Mutations in a minibinder against a DUF2958 protein

The target was a DUF2958 domain-containing protein from Desulfobacter.

Target sequence: MFNTPTEAQLASIPGLYQTDHISTQDKIIHAHFYIGSSHWFIAEYDHVDTMFGFCVLNGDLEMAEWGYVSFQELKDINVLGLYQVQYDVYWTPKPAGQVDLIRHGGGIYFDTDSAPDRDPWTWYSLNS

Starting binder sequence: MNAEEFKAEAKRVMKEILELAKATDDEEEFLRYMRDLREFYKDFRRRYRAEITDRDDQRRVGKFAQTLYLRIALALKLLFARKFQ

Predicted starting complex, target first:
Amino acid sequence: MFNTPTEAQLASIPGLYQTDHISTQDKIIHAHFYIGSSHWFIAEYDHVDTMFGFCVLNGDLEMAEWGYVSFQELKDINVLGLYQVQYDVYWTPKPAGQVDLIRHGGGIYFDTDSAPDRDPWTWYSLNS
Amino acid sequence: MNAEEFKAEAKRVMKEILELAKATDDEEEFLRYMRDLREFYKDFRRRYRAEITDRDDQRRVGKFAQTLYLRIALALKLLFARKFQ
């Protein structure tokens, strides 16, 4: 991983489920990891391995979702020996509703929260 | 299905798609396997979220399946480039 963050840099990220009471648009994105057109916007971290965030894989906005990813897996990604996931050192913590890729990937739910079984494209089509 | 059964399904199906793609030399057929992986994962997400009620089990299945999907999707992308580009 390029710019692998220290535990001190990740220390303020809420634990898993600790943002449940916060609407999706207001969840703070504390960290951004990326490689090419793949992105991970992290809102929660168990401080062991499991991260919760909005994931865009290979620019696939239709499949983009809130989900769980392994921090060790992100560190282990190596494309052709040349490309690795990058920790975005220029990221400033901000609400998910202010992140363009989260909005365009259907990650912001109009009424609030917590419908992870809702298809973002179906929701987007109904509300656009 | 329970959490362990969902994980076993994801492992079996995604690895089978990878092996079928490795064995093909036809570009169009390879692209169909890449679409099969994506469509399987899309349907898989909907199913386990509908059937598993325990939150920690949903998280464990989700993390396992997304990690596996990421690995296999990346492997297919690299293999496609090596075979056809």

Every structure and effect described here was predicted by computation rather than measured.

Round 1. The predicted effect of R45F+Q66K was a large drop in target engagement relative to the starting design, which remained the reference. In binder helix 2, R45 had formed a salt bridge with target E65 and both lain against target M63 and hydrogen-bonded to its backbone. In helix 3, Q66 had rested on target C55. The variant could not be placed reliably on the target, so its contacts were unknown, and neither mutation could be blamed alone.

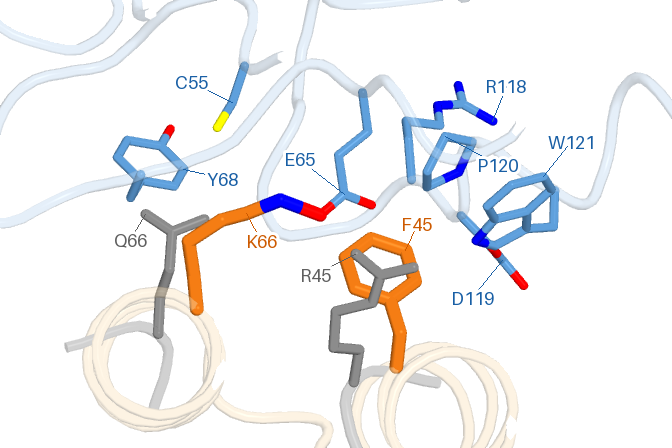
R45F and Q66K near target C55, E65 and Y68, with old side chains in gray, new ones in orange and target residues in blue. These views use one predicted model apiece and draw its polar contacts as dashes; a bond that most other predictions lack is treated as absent in the text.

Round 2. Given R71F+L74K, the variant was expected to fall far short of the reference in binding. In binder helix 3, R71 had paired with target E73, and L74 had leaned on target V79. No dependable bound arrangement emerged for the variant, and it was dropped. Putting a charged lysine beside a nonpolar valine was a plausible cost, but its effect could not be separated from that of losing the arginine.

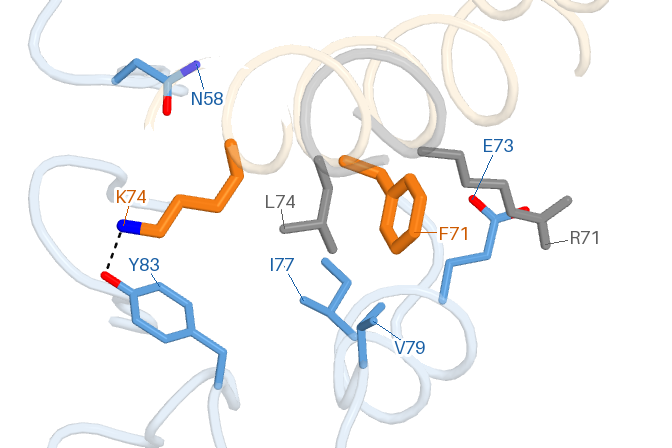
R71F and L74K with target E73, I77, V79 and Y83.

Round 3. In the model, R45V appeared to leave the binder much worse at binding than the reference. The short, branched valine only grazed target E65, and both the salt bridge and the hydrogen bond to the target M63 backbone were gone. This single mutation showed that position 45 mattered in itself, probably because arginine carried a positive charge far enough from the helix to meet the carboxylate. R45 was retained.

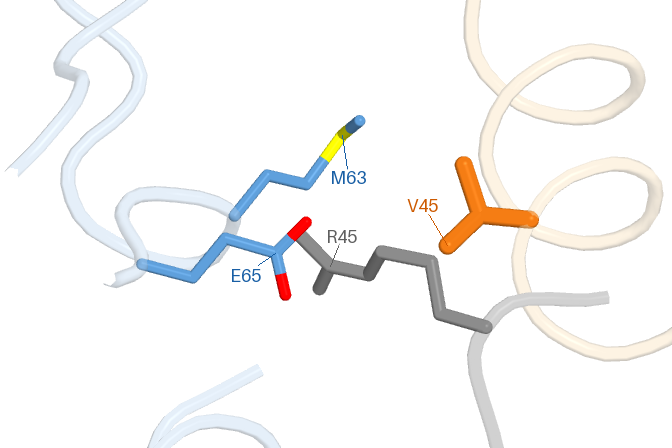
R45V beside target M63 and E65.

Round 4. Carrying R49A, the binder was predicted to attach about as firmly as the reference, which stayed in place. One turn along helix 2 from R45, binder R49 had also formed a salt bridge with target E65 and had touched target D117. Alanine made no lasting contact. Two arginines thus shared an acidic partner, yet this one seemed dispensable while R45 remained.

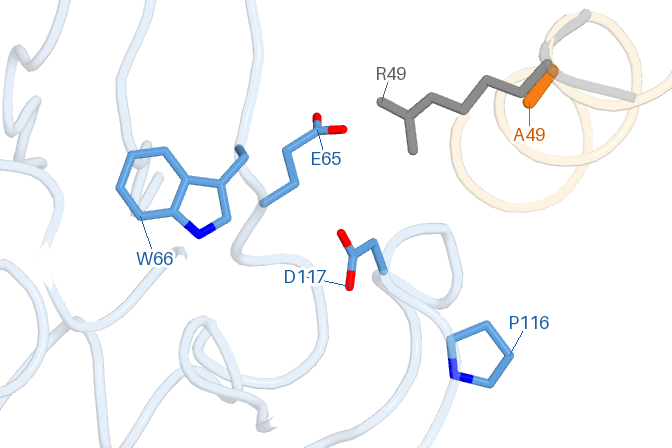
R49A with target E65, W66, P116 and D117.

Round 5. The R38I form of the binder was modelled as gripping the target far less tightly than the reference and was set aside. From helix 2, R38 had formed salt bridges with target D60 and E62 while resting on M63 in the same loop. Isoleucine kept only a glancing contact with that methionine. A short hydrocarbon side chain offered nothing to the two carboxylates, which probably explained the loss.

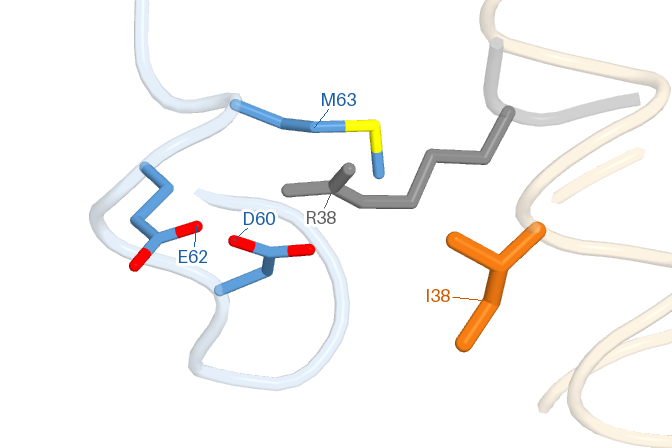
R38I beside target D60, E62 and M63.

Round 6. The computed result for R71N+K77H was much weaker binding than the reference. Binder N71 lost the salt bridge to target E73 and only brushed that residue and target I77. Farther along helix 3, H77 settled against target N58, where the lysine had made no consistent contact, and binder L70 gained a contact with target L57. These additions evidently did not compensate, although the cost could not be assigned to either mutation. Neither was kept.

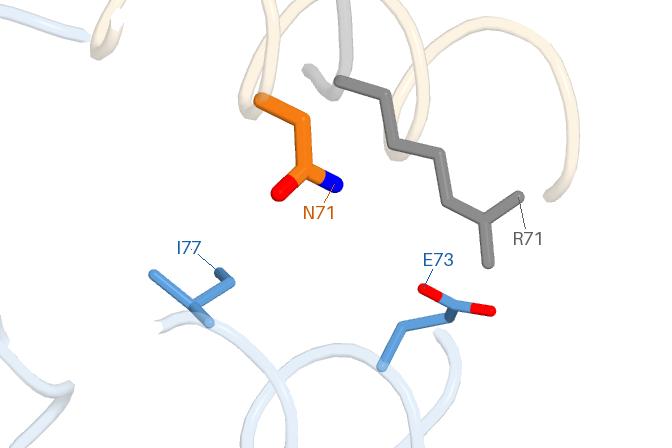
R71N beside target E73 and I77.

Round 7. With R45Y+R55M, predicted target engagement was greatly reduced, and the reference stood. The pair removed both the helix 2 arginine that held target M63 and E65 and a helix 3 arginine that lay against target Y17. The modelled complex was too uncertain for new contacts to be read. Round 3 suggested that losing R45 could have been enough, leaving the effect of R55M unresolved.

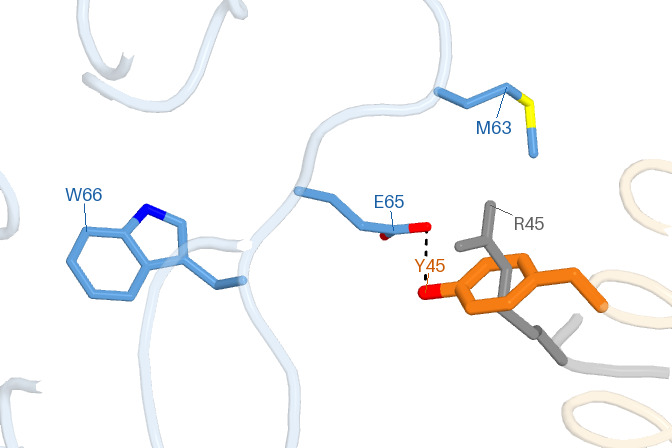
R45Y with target M63, E65 and W66.

Round 8. Given R38Y, the variant was expected to bind far more weakly than the reference and was not carried forward. Tyrosine preserved the packing against target M63 but lost the salt bridges to target D60 and E62. Taken with R38I, this suggested that covering the methionine was insufficient and that this acidic loop called for a positive charge at binder position 38.

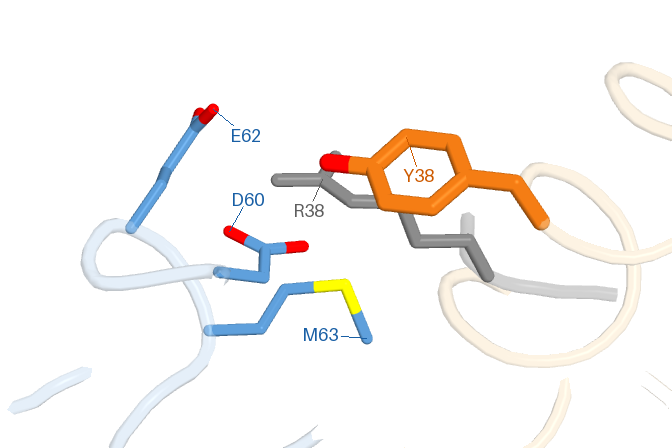
R38Y with target D60, E62 and M63.

Round 9. As modelled, R45M appeared to make the binder worse at binding than the reference, so arginine stayed. Methionine made only marginal contact with target E65 and reproduced neither polar interaction of R45. The penalty was smaller than with valine, perhaps because a long, flexible side chain better resembled arginine and better suited a helix. Length alone, however, did not replace the charged tip.

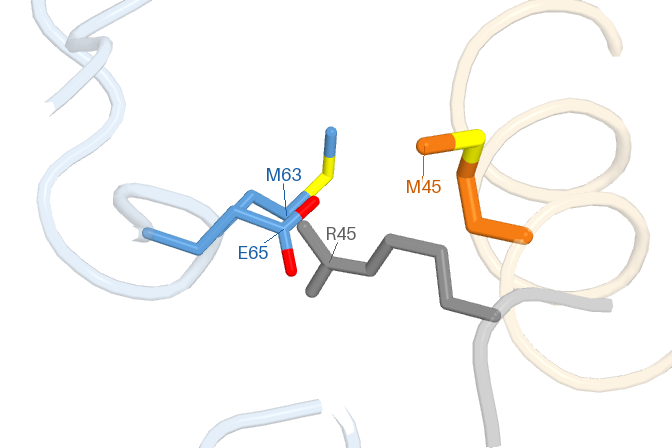
R45M beside target M63 and E65.

Round 10. Carrying R59I+L78V, the binder was predicted to attach far more firmly, and it became the new reference. In helix 3, R59 had touched target L16 and Y68 and hydrogen-bonded to target Y17; isoleucine kept only the Y68 contact. Binder V78 met target L80 as leucine had, and binder Q66 gained a contact with target V69. A compact nonpolar side chain may have suited the tyrosine ring better than a flexible charged one. Still, the contacts did not readily explain so large a gain, and neither mutation was tested alone.

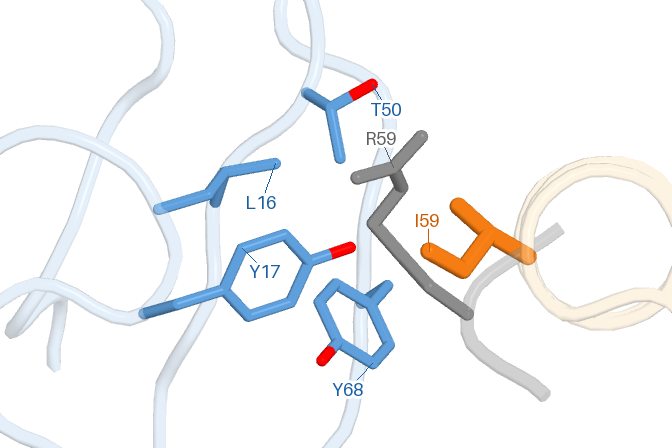
R59I among target L16, Y17, T50 and Y68.

Round 11. The R46K+R49K form was computed to grip the target about as tightly as the new reference and did not replace it. Binder position 46, in helix 2, made no persistent contact with either side chain. K49 preserved the salt bridge to target E65, and binder K42 gained one with target E62. Both mutations conserved charge, and the extra ion pair brought no evident benefit.

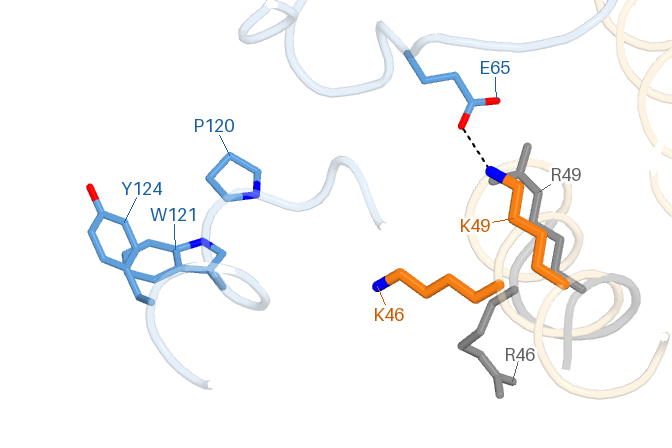
R46K and R49K with target E65, P120, W121 and Y124.

Round 12. For Y41W, computed binding was essentially unaltered, and the reference kept its tyrosine. Both aromatic side chains at this helix 2 position lay against target M63, although binder Y69 lost its own contact with that residue in the variant. Methionine generally packs well against aromatic rings, and the larger ring may simply have redistributed the packing around it.

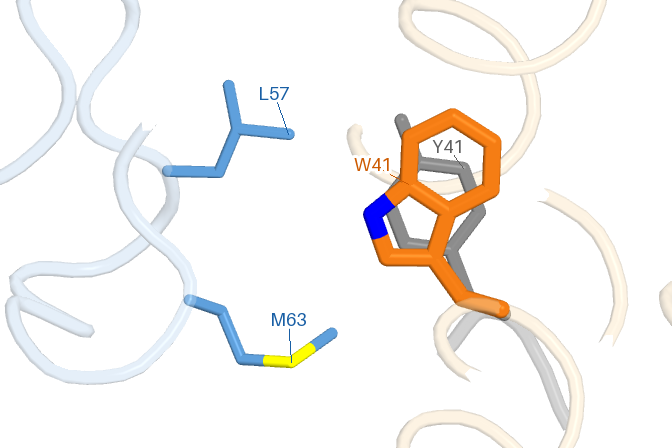
Y41W beside target L57 and M63.

Round 13. The modelled effect of Y41E+R71M was reduced engagement relative to the reference, and both mutations were discarded. Binder E41 still touched target M63, but binder R45 and Y69 no longer packed against it. M71 gave up the salt bridge to target E73 and only skimmed target I77 and V79, while binder T67 gained a hydrogen bond to target E73. Thinner packing around the methionine, a negative charge near the acidic loop or the missing bridge could each have contributed.

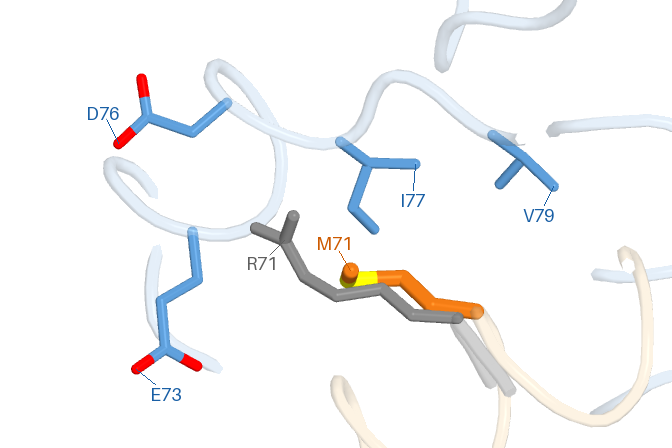
R71M with target E73, D76, I77 and V79.

Round 14. Given R82K, the variant was expected to roughly equal the reference in binding, and it was not adopted. Near the end of binder helix 3, R82 had scarcely reached target L80, and lysine found no regular partner. Exchanging one positive side chain for another at the rim of the interface apparently had little to disturb.

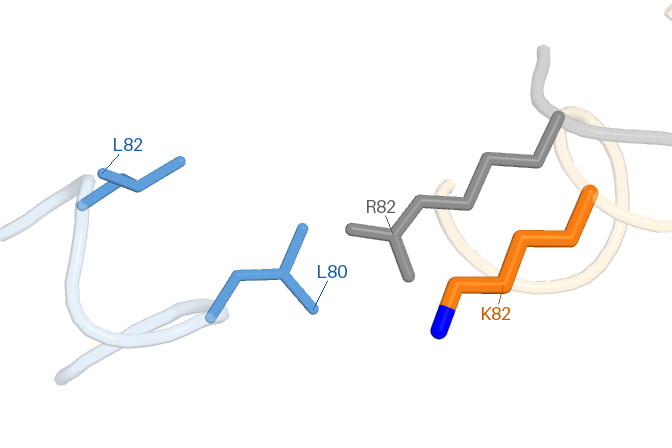
R82K near target L80 and L82.

Round 15. In the model, R45T+I59M appeared to leave the binder poorer at binding than the reference, which was retained. T45 hardly reached target E65 and lost the hydrogen bond to target M63, whereas M59 touched target T50 as well as Y68. The binder also shifted: its R49 hydrogen-bonded to the target W66 backbone, its R55 gained a backbone hydrogen bond with target Y17 and a salt bridge with target D20, and its R71 left target I77. The decline despite these new bonds fitted the earlier losses of charge at position 45, though I59M may have shared in it.

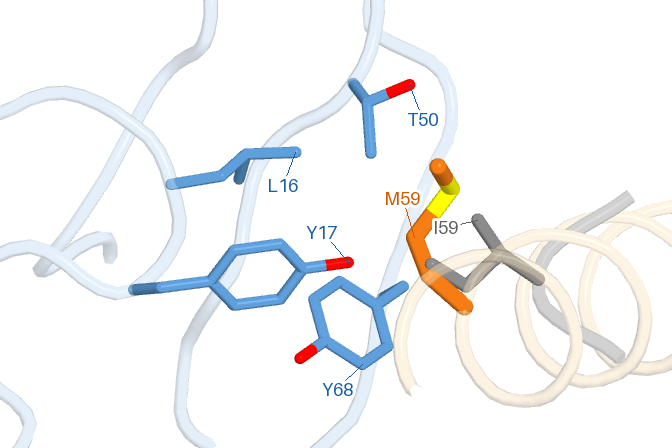
I59M among target L16, Y17, T50 and Y68.

Round 16. Carrying R45K+K63A, the binder was predicted to attach with about equal firmness, leaving the reference unchanged. K45 kept the salt bridge to target E65 without the contacts to target M63, which pointed to charge as the main requirement there. In helix 3, K63 had formed a salt bridge with target D49, hydrogen-bonded to target T50 and lain along target Y68, V69 and S70. Alanine retained only the V69 contact, so this well-connected lysine appeared to contribute little overall, at least alongside R45K.

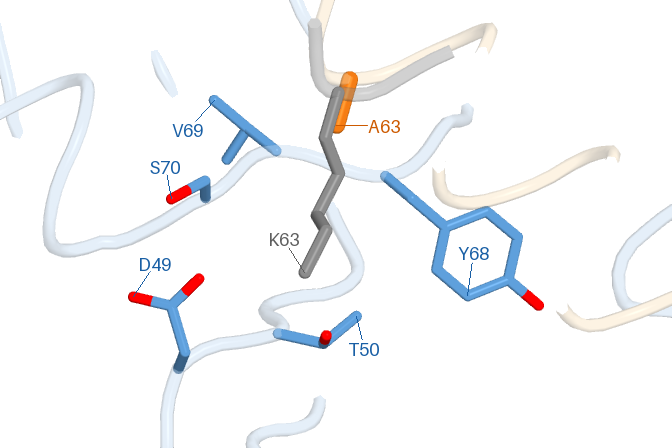
K63A with target D49, T50, Y68, V69 and S70.

Round 17. The L70A form was predicted to grip the target more tightly and became the reference. Like the leucine before it, this helix 3 alanine sat against target W40. New contacts appeared on either side: binder T67 met target I77, binder A73 met target N58, and binder K77 hydrogen-bonded to target S37. The leucine had probably been too bulky opposite the tryptophan, and a methyl group may have let the helix settle closer.

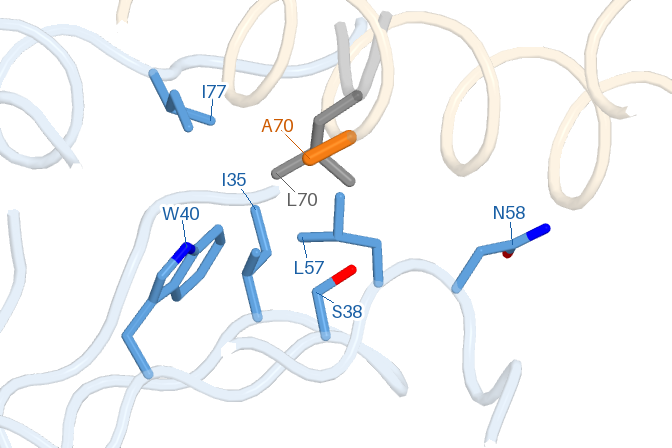
L70A among target I35, W40, L57, N58 and I77.

Round 18. Computation gave K42N much the same binding as the reference, so lysine was kept. In the reference, this helix 2 residue rested on target M63 without the salt bridge to target E62 seen in the starting design. Asparagine maintained the methionine contact, suggesting that charge mattered much less here than at binder positions 38 and 45.

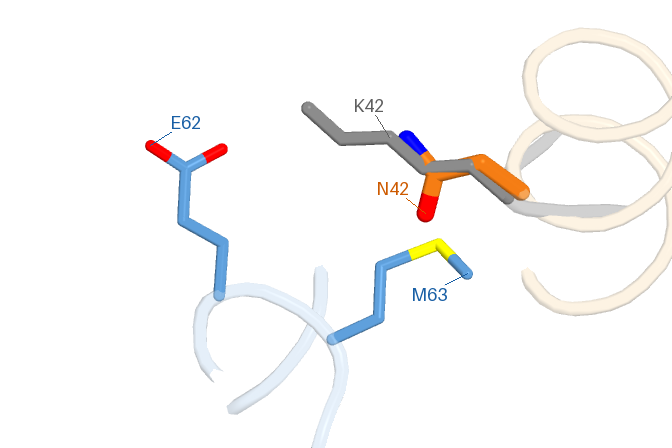
K42N beside target E62 and M63.

Round 19. With R45K+R71E, predicted engagement was comparable to that of the reference, and neither mutation was taken up. K45 again held the salt bridge to target E65. Binder R71 had by now no bridge to target E73 and only light contact with target I77 and V79; glutamate lay against that isoleucine and hydrogen-bonded to the target N78 backbone. The charge reversal may have been tolerated because no ion pair remained to be broken, unlike in the earlier rounds that altered position 71.

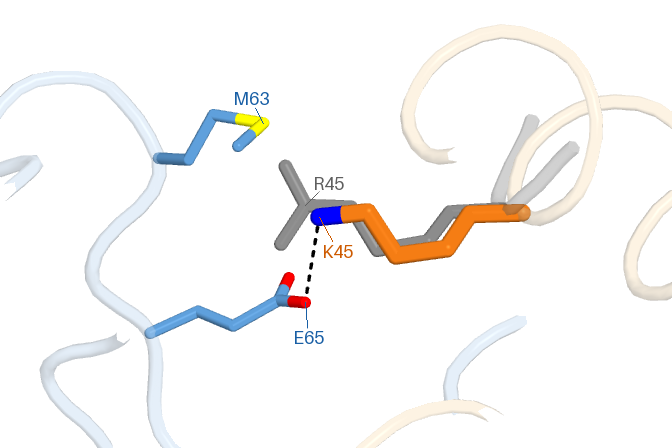
R45K beside target M63 and E65.

The best design overall was that of round 17, which carried R59I+L70A+L78V. It had a confidently modelled interface and was predicted to bind far better than the starting design.

Final binder sequence: MNAEEFKAEAKRVMKEILELAKATDDEEEFLRYMRDLREFYKDFRRRYRAEITDRDDQIRVGKFAQTLYARIALALKVLFARKFQ

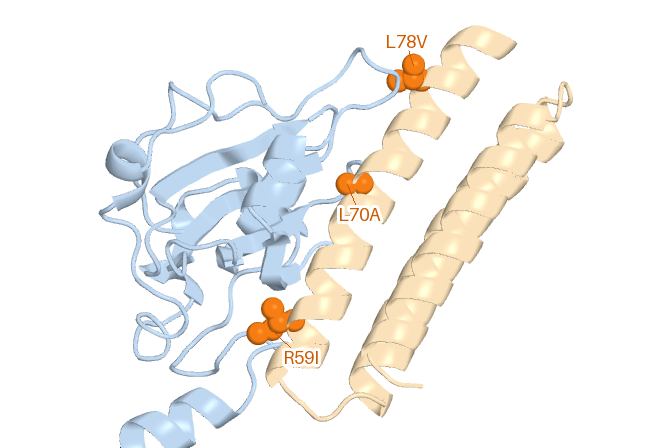
The whole final complex, with the target in pale blue, the binder in pale orange and the side chains that differ from the start as orange spheres.

On binder helix 2, the predictions favored two long, positively charged side chains: arginine at 38, facing target D60 and E62, and arginine or lysine at 45, facing target E65. Every variant with an uncharged residue at either position fared worse. Between them, tyrosine or tryptophan at binder position 41 covered target M63. A salt bridge alone did not mark a position as essential, since binder positions 49 and 63 each accepted alanine, the latter in a double mutant.

On binder helix 3, the predictions favored compact nonpolar side chains: alanine at 70 against target W40 and, tested only as a pair, isoleucine at 59 against target Y68 and valine at 78 against target L80 and Y83. Binder Q66, Y69, L74 and K77 filled out this face, although their separate contributions were not established. The results argued against removing the charge at binder position 38 or 45 and against leucine's bulk at 70. More tentatively, because the evidence came from double mutants, they argued against placing a charge at 41 or 74, where the binder met nonpolar target side chains.